Scientist: The target is a bacterial adenine phosphoribosyltransferase: MNLRHYVRDIPDYPKKGITFFDITPILSTPKAFRYVIDQLYEKYKDCGADKIVAADARGFIFGAPLALKMGIGFVPIRKPGKLPYKNRCVTYDLEYGSDTLCMHVDAIEQGDKILMIDDLLATGGTAEGMIKLIREAGGEIVGAGFVIQLSFLDGDEVMRAADVKHDFLIGID

The starting nanobody is: QLQLVESGGGLVQAGGSMRLSCAASRNLADYILGWHRQAPGKQRELVAKIRDTLTYYADSVKGRFTISRDNTKNTVYLQMNSLKVEDTAVYYCAASLHLRLGIYWGQGTQVTVSS

Modelled complex:
């Protein structure tokens, strides 16, 4: 299947010079959505992960079905105020300002093997924040899977610098 | 605003060499820099990129092309050796600042490789 066909390019969104890669055609096409989950499963079925960690909201869309298929737990990461109960949080830099990612303090136990899942690897900022959050909780990252990687941007270097092996299904130049 | 202007394109025979230059309107030290190309009727593709000393090359050009930069001249280069007819395209300089989604593009320079 050519997954790239199911990604809609929206130019100059939200700002001039940025292309938004809309994955909703993947989600609305049962064969494409199944294919994405099956491809991620084949890459990670033997990675030994105890839990999948994914970020709000598009990471959940792929991370939760994959966790179910693999028979392992799912840990959501969300913005502050979206997770009642005690949180662990990390703040990281963005284009203008910063953002904060949180998860429950009991979501990851020391020594848990963690698979990271998200829809897009672009600048690597969100991935870097997730890595910091997982490792501060005592998790061991065994891999990171993305549906799309924007090949020109710095996300691949962020993953290499953090010593996290990653894979993607669609490379966009 | 960052402005990028390519130069050095033209006609070259297969097996020949050519060097592209891209002059920037400001310092490039914190930028990811690269070259893309687009052949007629084809999608634009990443040819090479550089961040600090780390380089990437498309498989189709690996071993033949070399990206480099001179931050004192605000310039990025693409040295193209052992050129093939398949390398015929418009070549675009690109730059993106670390942690930013936007990409600045040059206007492009035509490279034509004749057999």
């Amino acid at each position: 299947m050519n997954l790239r066909h199911y990604v809609r390019d929206i130019p100059d969104y939200p700002k001039k010079g940025i292309t938004f890669f809309d994955i909703t055609p993947i989600l609305s096409t049962p064969k494409a959505f199944r294919y994405v989950i099956d491809q991620l499963y084949e890459k990670y079925k033997d990675c030994g992960a105890d839990k999948i960690v994914a970020a709000d909201a598009r990471g959940f869309i792929f991370g939760a079905p994959l966790a179910l298929k693999m028979g392992i737990g799912f840990v959501p990461i969300r913005k502050p105020g979206k997770l009642p109960y005690k949180n662990r949080c990390v703040t990281y830099d963005l284009e203008y300002g910063s953002d904060t990612l949180c998860m429950h303090v009991d979501a990851i136990e020391q020594g848990d093997k963690i698979l990271m899942i998200d829809d897009l690897l672009a600048t690597g900022g969100t991935a870097e924040g997730m890595i910091k959050l997982i490792r501060e909780a005592g998790g061991e990252i065994v891999g990171a899977g993305f549906v799309i990687q924007l090949s020109f941007l710095d996300g691949d270097e962020v993953m290499r610098a953090a010593d996290v092996k990653h894979d993607f299904l669609i490379g966009i130049d | 605003q960052l402005q990028l202007v390519e130069s050095g394109g033209g006609l070259v025979q297969a097996g020949g060499s050519m060097r592209l230059s891209c002059a920037a309107s400001r310092n490039l030290a914190d930028y990811i820099l690269g070259w893309h190309r687009q052949a007629p009727g084809k999608q634009r593709e990443l040819v090479a990129k550089i961040r600090d000393t780390l380089t990437y090359y498309a498989d189709s050009v690996k071993g033949r092309f070399t990206i480099s930069r001179d931050n004192t001249k605000n310039t990025v280069y693409l040295q193209m050796n052992s050129l093939k007819v398949e390398d015929t395209a418009v070549y675009y300089c690109a730059a993106s600042l670390h942690l930013r989604l936007g990409i600045y593009w040059g206007q492009g320079t035509q490279v034509t490789v004749s057999s």

How does it sit?

Colleague: Every structure and binding outcome here is computed rather than measured. Numbering each chain sequentially, binder I32, H36, L46, K49, A94, S96 and I103 gather around target F152. Binder K49 and R51 form salt bridges with target D156 and D154 respectively, while CDR3 reaches the target loops bearing I18, E95 and T123.

Scientist: In CDR3, G102 only grazes target G17 and I18. What does G102Q do?

Colleague: It scores far above the start and becomes the incumbent. Glutamine rests against target G17 and hydrogen-bonds to the K16 backbone, probably anchoring a loop that glycine hardly reaches.

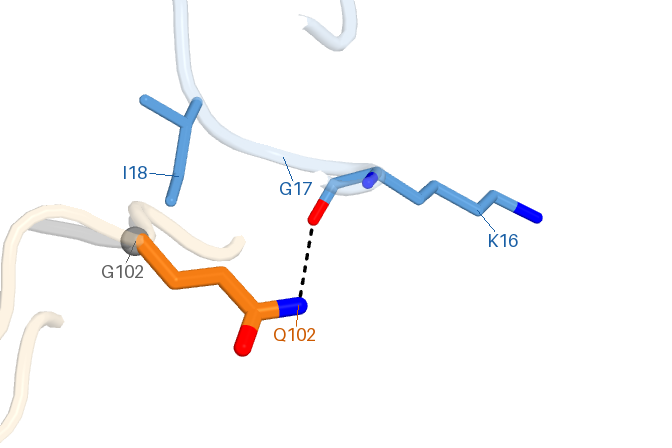
G102Q beside target K16, G17 and I18, with the old side chain gray, the new orange and target residues blue. These views use one predicted model apiece and draw its polar contacts as dashes; the description keeps to bonds found in a majority of the models.

Scientist: CDR3's H98 hydrogen-bonds to target D154. How about H98N?

Colleague: That scores below the incumbent. Asparagine hardly meets D154, perhaps being too short to keep the bond.

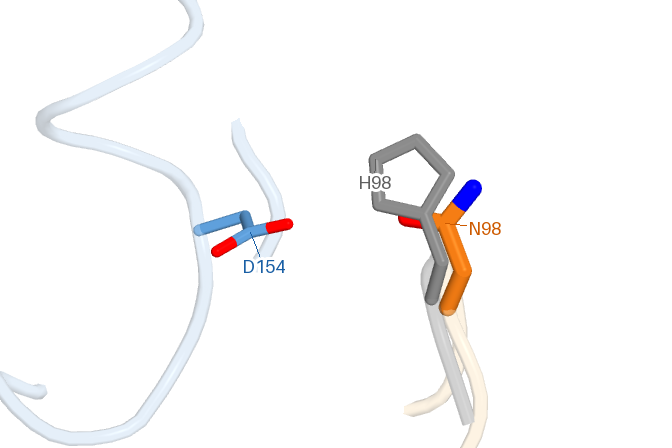
H98N beside target D154.

Scientist: I103, also in CDR3, lies against target F152 and L153 and shares a backbone hydrogen bond with G17. And I103W?

Colleague: It scores far below, with no reliable pose predicted. Tryptophan is probably too bulky for the space isoleucine fills.

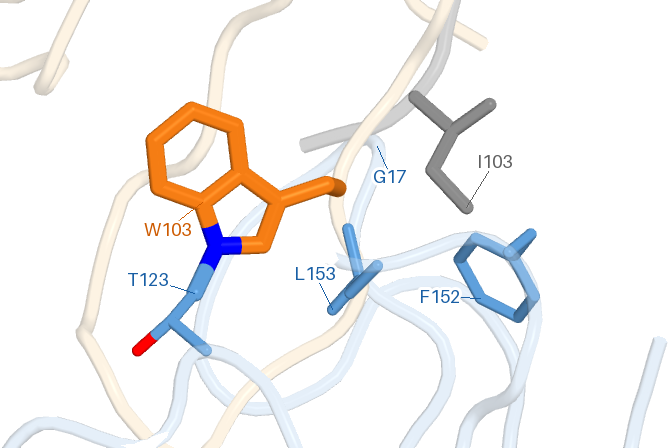
I103W with target G17, T123, F152 and L153.

Scientist: CDR1's I32 touches target F152, L153 and D154. What happens with I32K?

Colleague: The design scores below the incumbent. Lysine keeps those contacts, adding a salt bridge to D154 and a hydrogen bond to the L153 backbone, but binder R51 stops packing against D154. Burying a charge and competing with R51 may outweigh the gains.

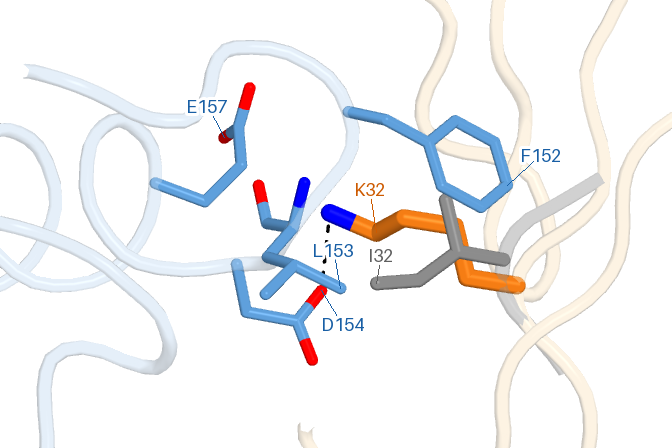
I32K with target F152, L153, D154 and E157.

Scientist: In CDR3, R100 forms a salt bridge with target E95 and a hydrogen bond with Y96. What about R100S?

Colleague: It scores above the incumbent and replaces it. Serine hydrogen-bonds to E95, and binder L99 now settles against target L94 and E95. The smaller side chain may let the loop approach more closely.

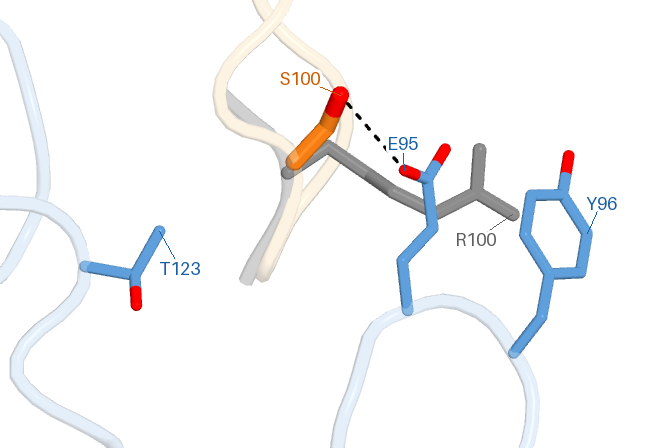
R100S with target E95, Y96 and T123.

Scientist: CDR1's G34 just brushes target F152. How does G34N fare?

Colleague: Far below the incumbent, and its pose is uncertain. A side chain here probably intrudes on the room F152 needs.

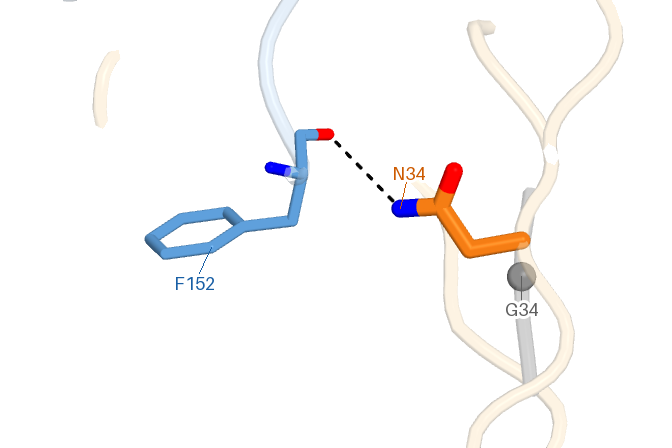
G34N beside target F152.

Scientist: A94, at the base of CDR3, touches that same ring. And A94F?

Colleague: That scores far below, without a dependable pose. Aromatic rings can stack, but this one likely occupies the space meant for the target's.

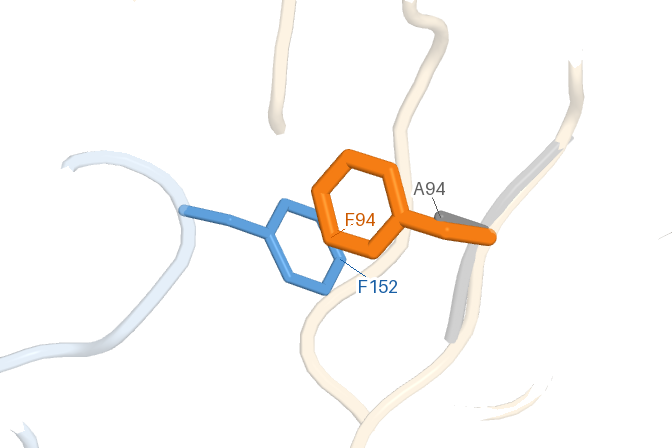
A94F laid onto the incumbent's pose, beside target F152.

Scientist: Binder Q102 bonds to the backbone of target K16, and binder I103 contacts target G17, F152 and L153. What of Q102D+I103E?

Colleague: The pair scores far below, and no clear pose emerges. Glutamate would put charge against a hydrophobic patch, and aspartate might lose the backbone bond, but their effects cannot be separated.

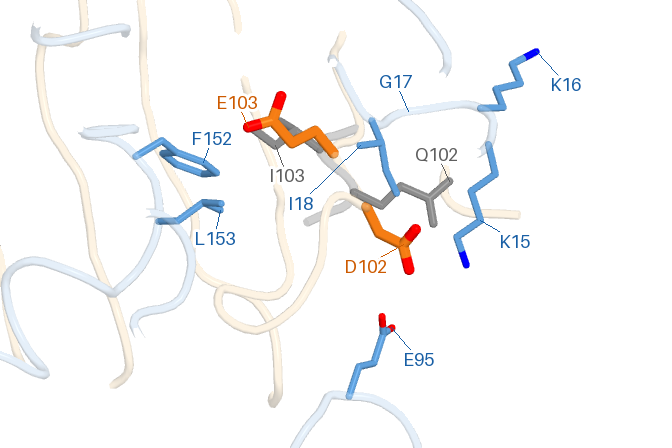
Q102D+I103E laid onto the incumbent's pose, with target K15, K16, G17, I18, F152 and L153.

Scientist: CDR3's L99 lies along target D93, L94 and E95. Does L99R change anything?

Colleague: It scores about level, so leucine stays. Arginine keeps D93 and L94 and adds a salt bridge to D93, which may offset its lost contact with E95.

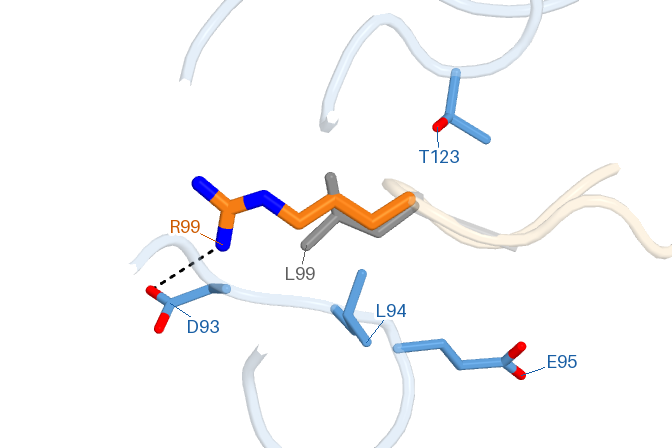
L99R with target D93, L94, E95 and T123.

Scientist: S96 in CDR3 sits against target F152. What about S96I?

Colleague: The swap scores far below the incumbent. Isoleucine touches target F152 and L153, but binder I103 loses L153. The added bulk seems to displace a neighbor from the patch.

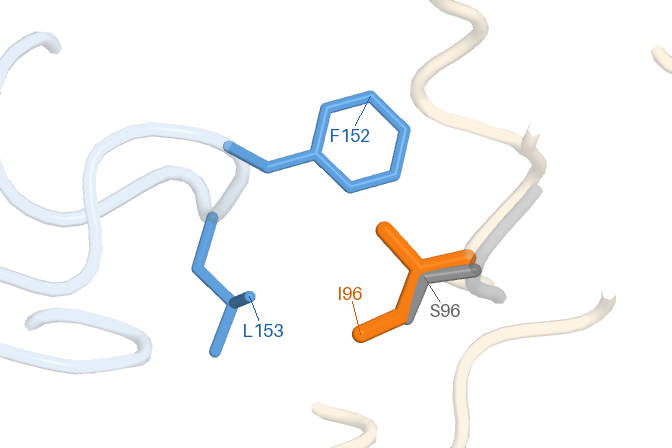
S96I beside target F152 and L153.

Scientist: CDR3's L97 skims target E95, while binder L99 covers target D93 through E95. How does L97D+L99D do?

Colleague: It scores far below. The pose shifts: binder D97 has no stable contact, D99 only grazes target E95 and T123, and binder S100 stops packing against E95. Repulsion from this acidic loop is plausible, though neither swap is isolated.

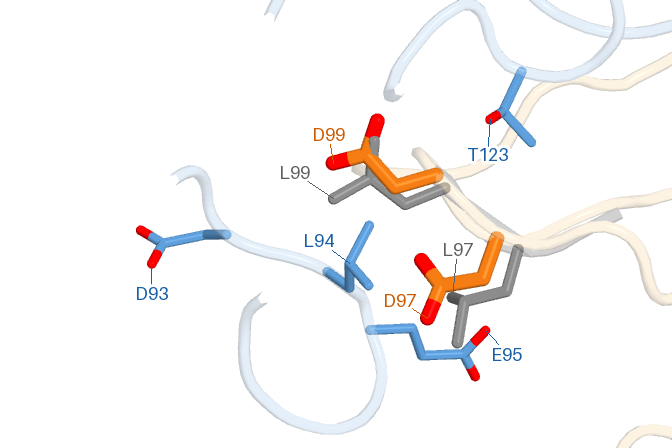
L97D+L99D with target D93, L94, E95 and T123.

Scientist: CDR1's L33 scarcely reaches target F152, and binder L97 scarcely reaches target E95. And L33M+L97P?

Colleague: This design scores above the incumbent, and both swaps carry forward. Both positions still make only marginal contact, but binder Q102 gains packing against target K15 and I18. Proline may stiffen CDR3 in a useful shape, although the credit belongs to the pair.

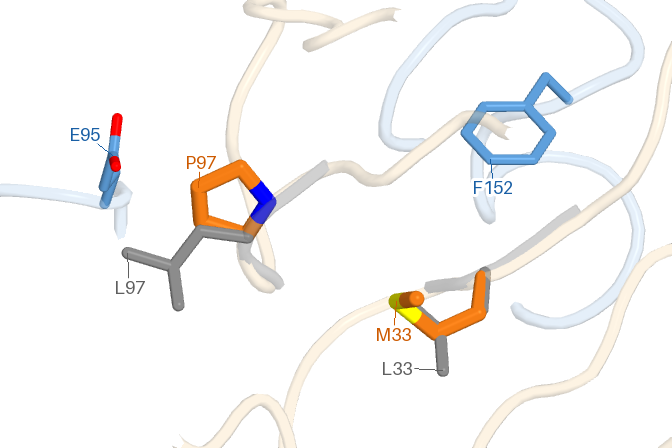
L33M+L97P with target E95 and F152.

Scientist: Back at binder S96, against target F152, what does S96N give?

Colleague: A design scoring far below, with no trustworthy pose. Polar asparagine and hydrophobic isoleucine both lose here, suggesting that size is the constraint.

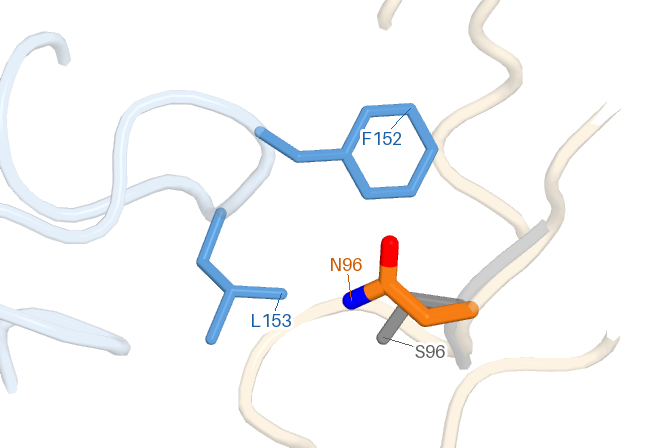
S96N laid onto the incumbent's pose, beside target F152 and L153.

Scientist: Binder L99 still touches target D93, L94 and E95. How is L99R on this incumbent?

Colleague: Roughly even again, and leucine remains. Arginine now forms a salt bridge with target E128 instead, apparently trading one set of contacts for another of similar value.

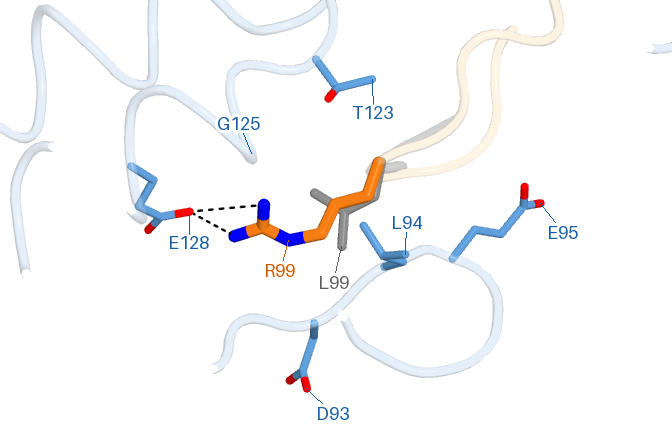
L99R with target D93, L94, E95 and E128.

Scientist: CDR2's R51 leans on target D154 and pairs with its charge. What about R51G?

Colleague: It scores far below the incumbent. Glycine merely grazes target E157, and binder Q102 loses target K15, K16 and I18. Binder K49, D52 and L54 gain contacts with target F152, E157 and R160 respectively, but these apparently cannot replace the salt bridge and the hold on the distant loop.

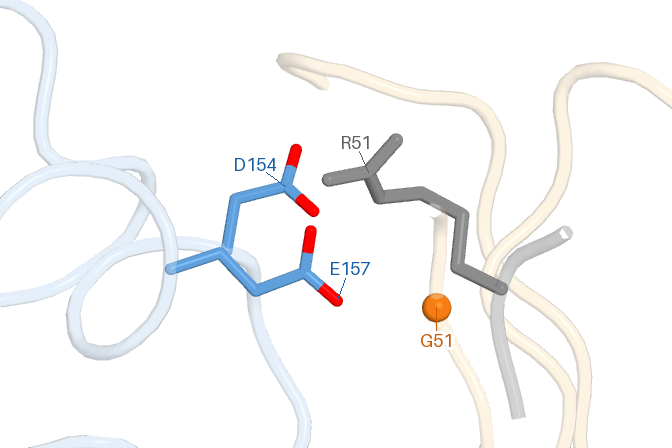
R51G beside target D154 and E157.

Scientist: Binder S100 touches and hydrogen-bonds to target E95. And S100Y?

Colleague: That one scores below. Tyrosine still touches E95 but lacks the bond, while binder L99 loses target E95 and binder Q102 loses target K15. As with arginine, bulk may hold the loop away.

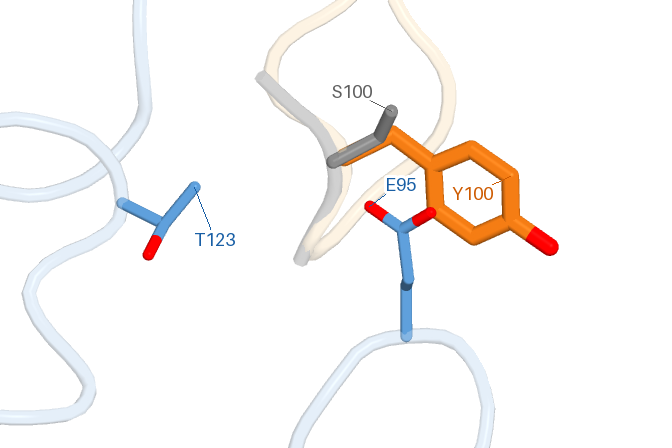
S100Y beside target E95 and T123.

Scientist: Binder M33 brushes target F152, and binder H98 now only skims target E95 and D154. What does M33L+H98R do?

Colleague: It scores about the same, so the incumbent stands. Leucine remains marginal, and arginine forms a salt bridge with D154, but binder Q102 loses its packing against target K15 and I18. The gain and loss may cancel.

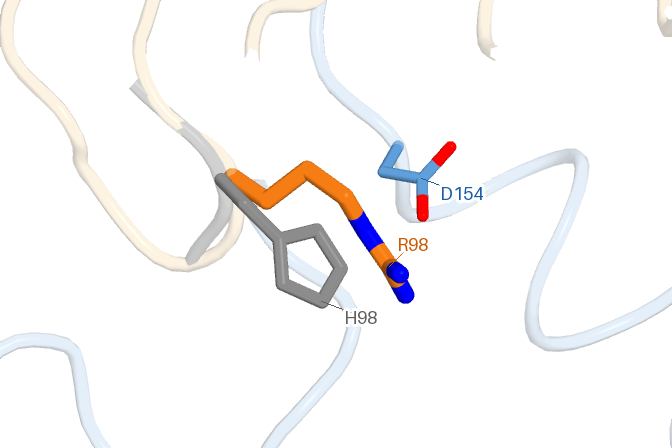
H98R beside target D154.

Scientist: Binder S96 touches target F152, and binder I103 contacts target G17, F152 and L153. How about S96D+I103L?

Colleague: Together they score far below, with no convincing pose. Aspartate would bring bulk and charge beside F152, and leucine's different branching may fit poorly. Either or both could be responsible.

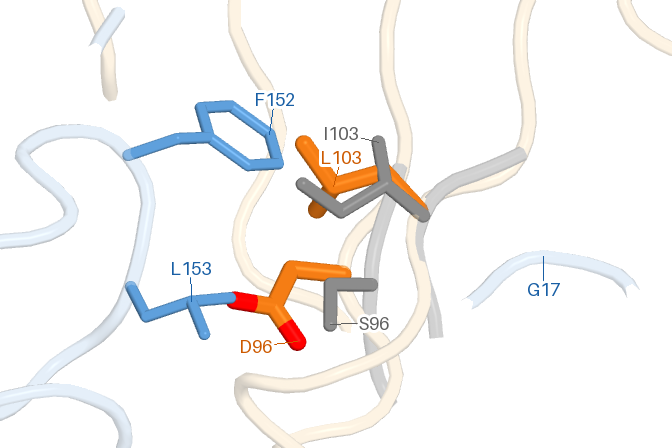
S96D+I103L laid onto the incumbent's pose, with target G17, F152 and L153.

Scientist: Which design ranks highest overall?

Colleague: The one carrying L33M+L97P+R100S+G102Q, which scores far above the start and has a confidently predicted interface: QLQLVESGGGLVQAGGSMRLSCAASRNLADYIMGWHRQAPGKQRELVAKIRDTLTYYADSVKGRFTISRDNTKNTVYLQMNSLKVEDTAVYYCAASPHLSLQIYWGQGTQVTVSS

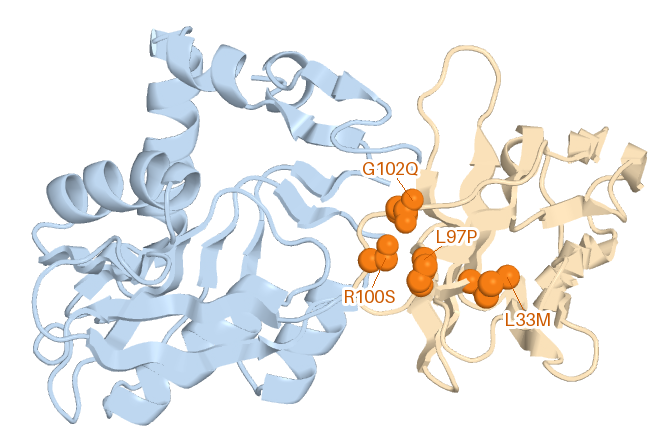
The final complex, target pale blue and binder pale orange, with side chains that differ from the start as orange spheres.

Scientist: So what does this target want from a binder?

Colleague: The predictions favor a close fit around target F152 and L153. That means isoleucine at binder positions 32 and 103, with framework H36 and L46 alongside, and small residues at G34, A94 and S96 to leave the ring room. Nearby, binder R51 and K49 meet the acidic target residues D154 and D156, though K49 is never varied.

In CDR3, they favor glutamine at 102 to reach the backbone of target K16, serine at 100 to bond with target E95, and proline at 97 together with methionine at CDR1's position 33. Binder position 99 accepts leucine or arginine, and 98 prefers histidine to asparagine.

They argue against bulk or added charge around target F152, paired acidic swaps facing target D93 and E95, and stripping away binder R51. An extra salt bridge alone does not ensure better predicted binding, particularly when it costs packing elsewhere.